The target is a class IV aminotransferase from Microbacteriaceae, possibly a single domain of the enzyme.

Target sequence: MTGRFALMIDPVAADVQRSDFADTFTQVDAAAPALSVGELSTQRGDGVFESIGVVDGHAQEVVPHLERLAHSARLCDLPVPNLAQWRQAIDHAAVQLGAGESVIKLILGRGVEHGPTPT

Starting minibinder: GLLAYVITYNPDAEDFPGYTVDYDEEDDVIRVTVPPEYAEEYLSSPILLLDLIFYVFDQIFPDADYAIYRIYVDEDGNLHIIIRPRQ

All structures here are models, and each outcome is a prediction drawn from the modeled interface, not a measurement.

What does p.Ile68Arg do to a binder strand residue that packs against the target's Val48, Leu75 and Cys76? The mutation is predicted to be deleterious, so the starting sequence remains the working design. Of those partners, arginine keeps only Cys76. A long, charged side chain probably suits this nonpolar patch less well than a compact, branched one.

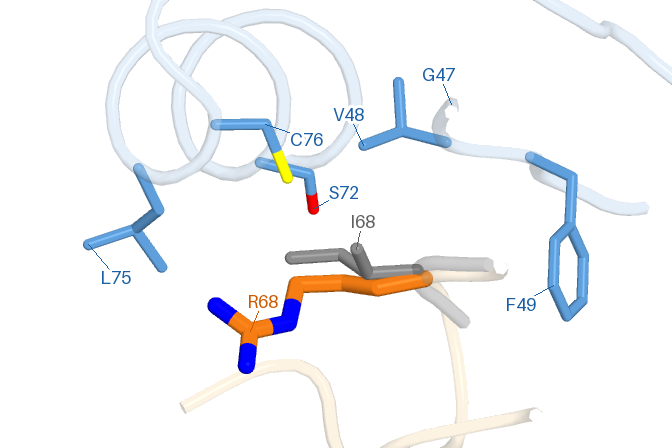
Close-up of p.Ile68Arg near target Val48, Leu75 and Cys76, with the old side chain gray, the new one orange and target residues blue. Each close-up shows one of several predicted models, with close polar atoms joined by dashes; the text follows the consensus of the predictions, so the two can differ.

How does p.Ile68Asn fare together with p.Val73Tyr? Farther along the same binder strand, Val73 makes backbone hydrogen bonds to target Glu113 and Gly115 and rests on His114. The pair comes out far behind in the prediction. Asn68 only grazes the target, Tyr73 lies against target Leu40 and Ser41 instead, and binder Asp65 loses its backbone bond to target Ser51. A polar residue at 68 may again be costly, though either mutation could be responsible.

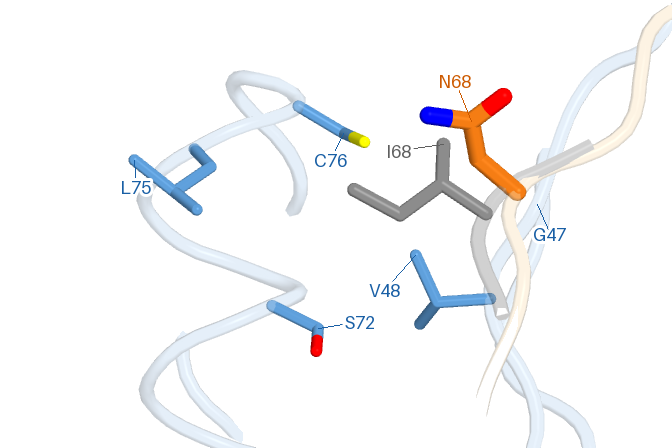
Close-up of p.Ile68Asn with target Val48, Leu75 and Cys76.

What follows from p.Tyr69His? Binder Tyr69 bonds through its backbone to target Gly47 and packs against Gly47, Val48, Phe49 and Ile107. The change is predicted to destabilize the complex severely and is dropped. The binder shifts, leaving histidine in faint contact with target Arg44 and Gly45. The smaller, more polar ring probably cannot fill the space that anchors this strand.

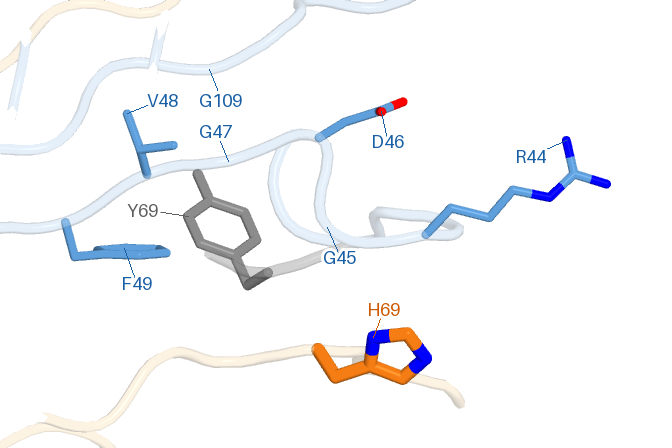
Close-up of p.Tyr69His with target Arg44 through Phe49 and Gly109.

What happens with p.Leu2Lys and p.Phe54Ile? Leu2, in the binder's first strand, touches target Pro79, while Phe54, in its second helix, lies against target Phe49, Lys105 and Ile107. The combination is predicted to be neutral and is not kept. Lys2 hardly reaches the target, and Ile54 retains only Lys105. The lost packing seems dispensable, or is perhaps offset by a new contact between binder Ile47 and target Val28.

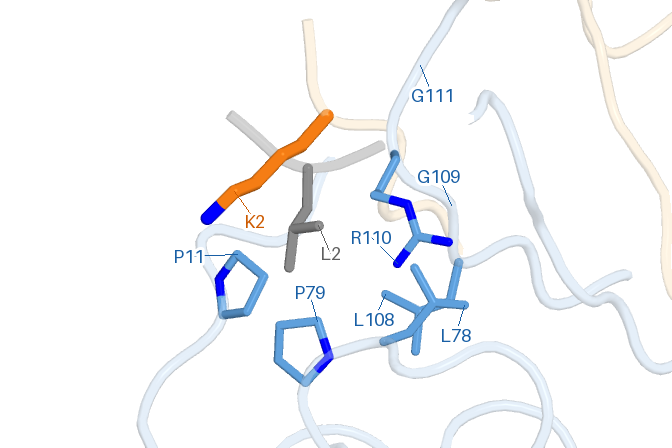
Close-up of p.Leu2Lys with target Pro79 and Gly109 through Gly111.

What do p.Leu3Pro and p.Ala67Pro do in two different binder strands? Leu3 has a backbone bond to target Gly109 and touches Gly111, while Ala67 both bonds to and packs against target Phe49. Together they are predicted to be highly damaging. The binder moves, and Pro3 keeps its bond and meets target Pro11, but Pro67 keeps only the packing. Proline lacks a backbone NH and restricts the chain's shape, so either could disturb strand pairing.

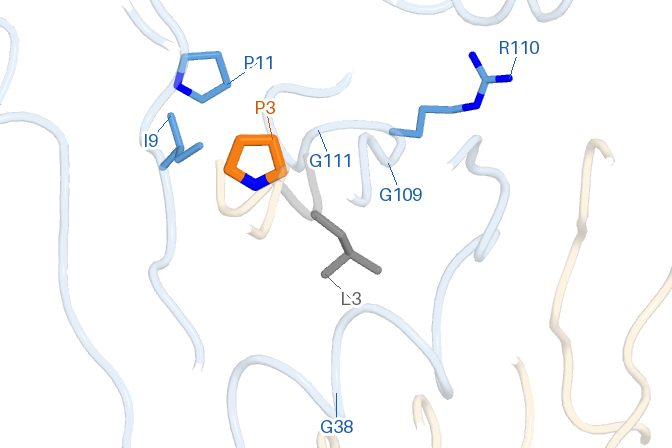
Close-up of p.Leu3Pro with target Pro11 and Gly109 through Gly111.

How does the binder respond to p.Gly1Ser with p.Ala67Gly? Gly1, at the chain's tip, has no steady partner, and Ala67 sits against target Phe49 as before. This pair is predicted to be beneficial and becomes the working design. Ser1 makes a backbone bond to target Gly111. Gly67 keeps its backbone bond to Phe49 but gives up the packing, and binder Ile83 now reaches that ring. Removing the methyl group may let the chains settle together, although this trial cannot divide the credit.

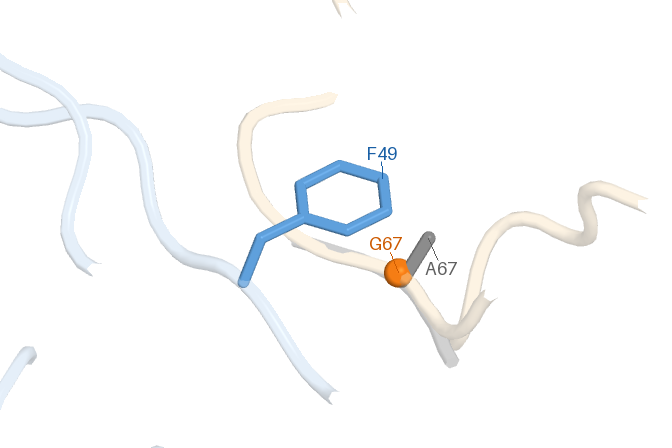
Close-up of p.Ala67Gly beside target Phe49.

What comes of p.Ala4Val? In the binder's first strand, Ala4 makes a backbone bond to target Ile9 and nestles among Ile9, Pro11 and Trp86. The variant comes out behind in the prediction and is set aside. Valine still touches Ile9 and Trp86 but loses the bond and the Pro11 contact. Its branched side chain probably holds the strands too far apart.

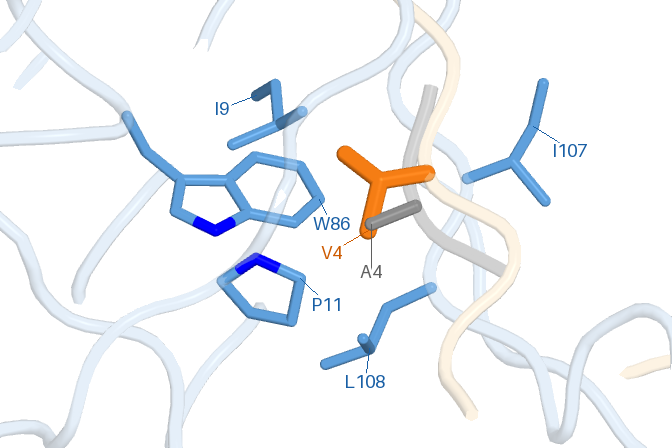
Close-up of p.Ala4Val with target Ile9, Pro11 and Trp86.

What is the effect of p.Phe54Tyr with p.Val73Tyr? Binder Phe54 covers target Phe49, Lys105 and Ile107, while Val73 now only brushes target Ser41 and Thr42. The pair is predicted to be deleterious. Yet Tyr54 keeps the packing and adds a hydrogen bond to the backbone of target Leu106, and Tyr73 bonds to target Glu113 and Gly115 and touches His114. These gains do not explain the result. Losses elsewhere, including binder Ile68 on target Val48, may outweigh them.

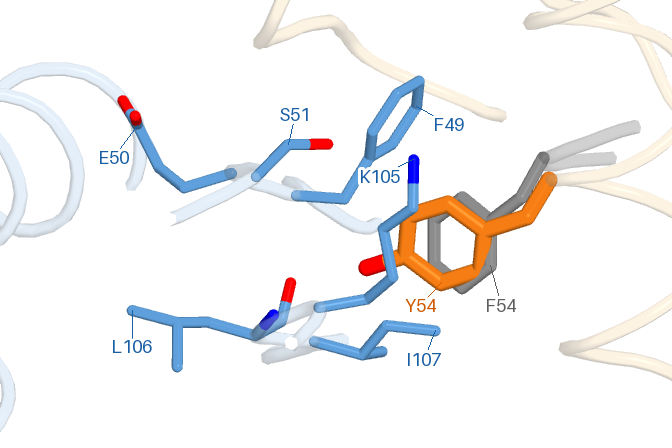
Close-up of p.Phe54Tyr with target Phe49, Lys105, Leu106 and Ile107.

What about p.Asn10Gln, at a binder loop residue that just skims target Arg4? It is predicted to be neutral, and the working design stands. Glutamine makes the same faint contact, so a longer amide apparently adds little at this edge of the interface.

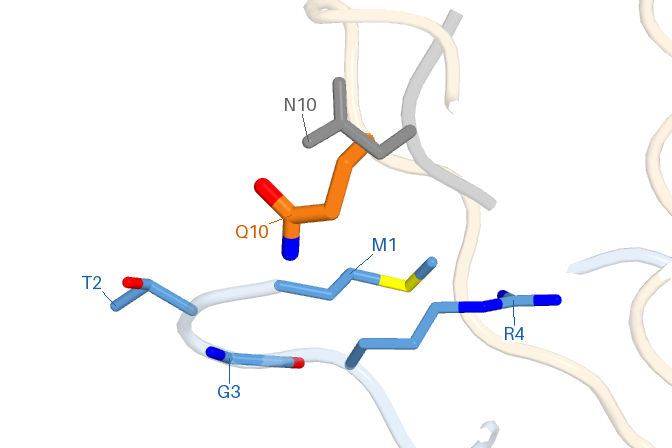
Close-up of p.Asn10Gln near target Met1 through Arg4.

How do p.Ile7Pro and p.Tyr69Arg fare? Binder Ile7 has a backbone bond to target Lys105 and packs on Ile107. Tyr69 bonds to target Gly47 and contacts Asp46, Gly47, Phe49 and Ile107. The pair is predicted to destabilize the complex greatly. No reliable binding arrangement emerges, so new contacts cannot be assigned. Proline could interrupt one strand pairing while arginine removes an aromatic anchor from the other, but their effects are not separated.

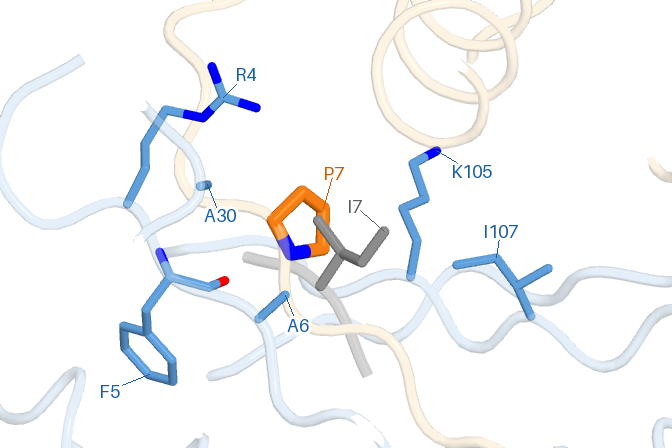
Close-up of p.Ile7Pro, with the variant overlaid on the earlier design's pose, near target Ala6, Lys105 and Ile107.

What changes with p.Leu3Trp and p.Leu43Gly? Binder Leu3 bonds to target Gly109 and lies along Arg110 and Gly111, while Leu43, in the binder's first helix, scarcely meets target Leu40. The pair is predicted to be tolerated, with no gain, and is not retained. Trp3 preserves the backbone bond and packs on target Gly111 and Val112, while Gly43 stays peripheral. Position 3 seems to have room for bulk as long as the strand stays paired.

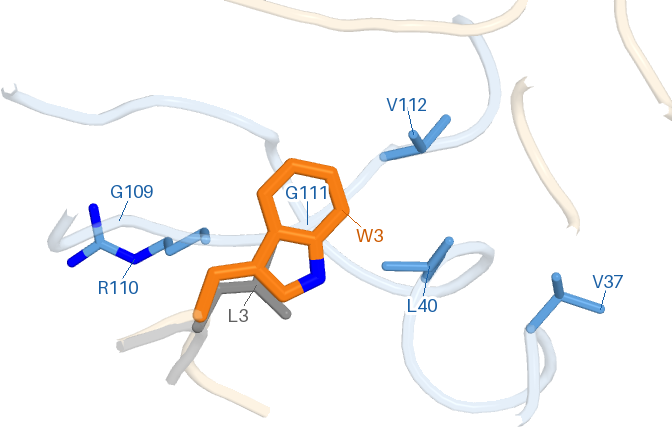
Close-up of p.Leu3Trp with target Gly109 through Val112.

What does p.Ser1Lys do, given the backbone bond between binder Ser1 and target Gly111? It comes out about level in the prediction, so serine stays. Lysine finds no steady partner, while binder Arg70, Ile71 and Tyr72 pick up contacts with target Glu113. Either these compensate or the bond at the tip matters little.

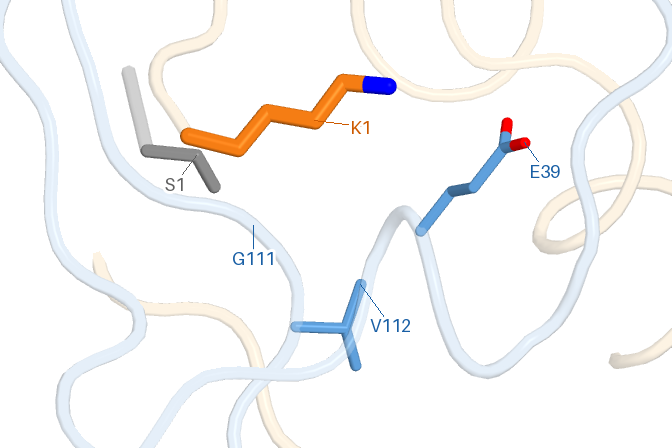
Close-up of p.Ser1Lys with target Glu39, Gly111 and Val112.

What happens with p.Gly67Pro, where the binder's glycine makes a backbone bond to target Phe49? The mutation is predicted to be strongly deleterious. Proline keeps a bond to Phe49 and even packs against it, but its neighbors suffer. Binder Asp65 loses its backbone bond to target Ser51, and Tyr66 leaves target Glu50 and Arg68. The rigid ring probably bends the preceding stretch away from the target.

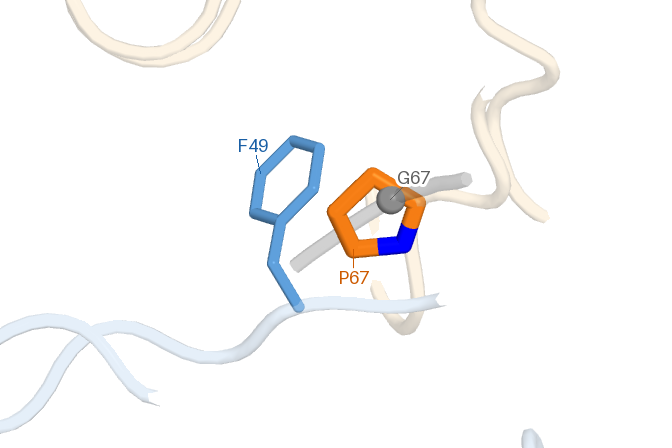
Close-up of p.Gly67Pro beside target Phe49.

How does p.Ile7Tyr combine with p.Gly67Glu? Binder Ile7 bonds to target Lys105 and touches Ile107, and Gly67 pairs with target Phe49. The variant comes out far behind in the prediction. The binder shifts, with Tyr7 holding on to Lys105 but not Ile107, and Glu67 losing Phe49. Binder Asp65 and Tyr66 lose the same contacts as with proline. This suggests crowding at 67, although Tyr7 may contribute.

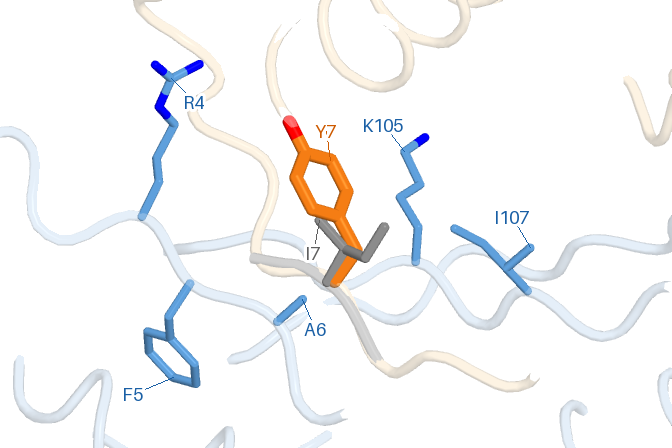
Close-up of p.Ile7Tyr with target Ala6, Lys105 and Ile107.

What results from p.Tyr66Ala, at a binder strand residue that packs against target Glu50 and Arg68? It is predicted to be advantageous and joins the working design. Alanine keeps both partners. Binder Asp65 now also touches target His65, Ile68 regains target Cys76, and Arg86 meets target Arg68. Removing the large ring probably lets this side of the binder approach the target's helix more closely.

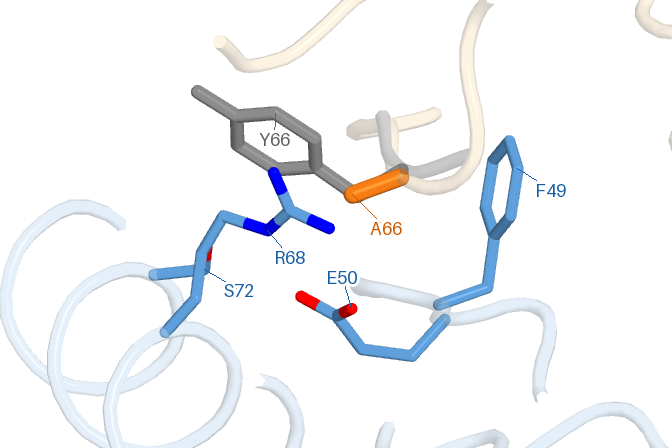
Close-up of p.Tyr66Ala with target Phe49, Glu50, Arg68 and Ser72.

What does p.Thr8Val do? Thr8, in the binder's first strand, hydrogen bonds with target Arg4 and Phe5 and packs against Phe5 and Leu97. The swap is predicted to be neutral, and threonine stays. Valine keeps the packing and the backbone pairing with Phe5, and it packs on Arg4, but the other hydrogen bonds go. The shared branched shape seems to matter more than the hydroxyl.

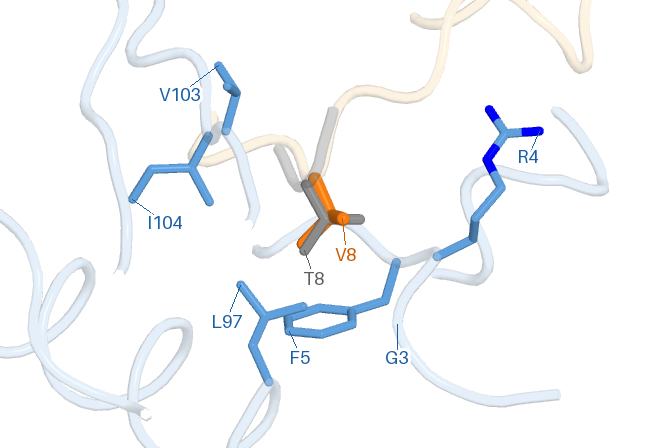
Close-up of p.Thr8Val with target Arg4, Phe5 and Leu97.

The best design overall carries p.Gly1Ser, p.Tyr66Ala and p.Ala67Gly. It comes out far ahead of the start in the prediction, with a confidently modeled interface.

Final sequence: SLLAYVITYNPDAEDFPGYTVDYDEEDDVIRVTVPPEYAEEYLSSPILLLDLIFYVFDQIFPDADAGIYRIYVDEDGNLHIIIRPRQ

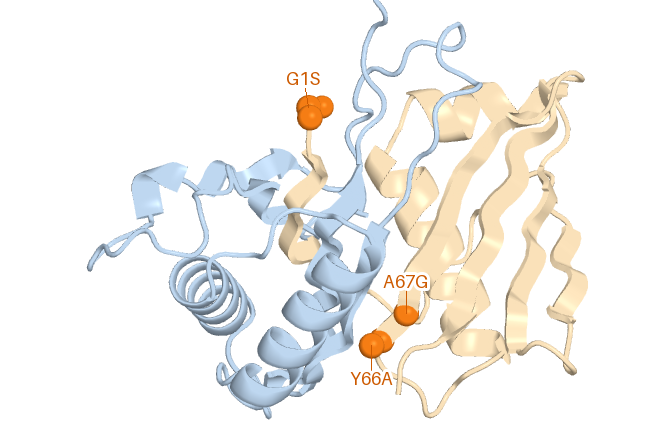
The whole final complex, with the target pale blue, the binder pale orange and the side chains that differ from the start as orange spheres.

The predictions favor a binder that pairs its backbone with the target along two stretches. Binder residues 3 to 9 run between the target's Phe5 to Ile9 and Val103 to Gly109 strands. Here small Ala4 is preferred over valine, nonpolar Val6 packs near target Trp86, and position 8 takes either threonine or valine. Binder residues 65 to 71 follow target Ser51 back to Gly45. This stretch favors small residues at 66 and 67, nonpolar isoleucine at 68 against target Val48 and Cys76, and a large aromatic tyrosine at 69 beside target Phe49.

In the model, the binder's second helix adds nonpolar packing on target Phe49 and Ile107. Binder Asp51, Asp58 and Asp65 form salt bridges with target Arg4, Lys105 and Arg68, respectively, though no trial tests these directly. Binder positions 1, 2, 3, 10 and 43 appear more forgiving.

The predictions argue against proline in the paired strands, most clearly at binder position 67, against added bulk at 4, and against charged or polar replacements for Ile68 and Tyr69. Extra contacts at a mutated residue do not guarantee a predicted gain, and a smaller side chain can do better when it lets its neighbors fit.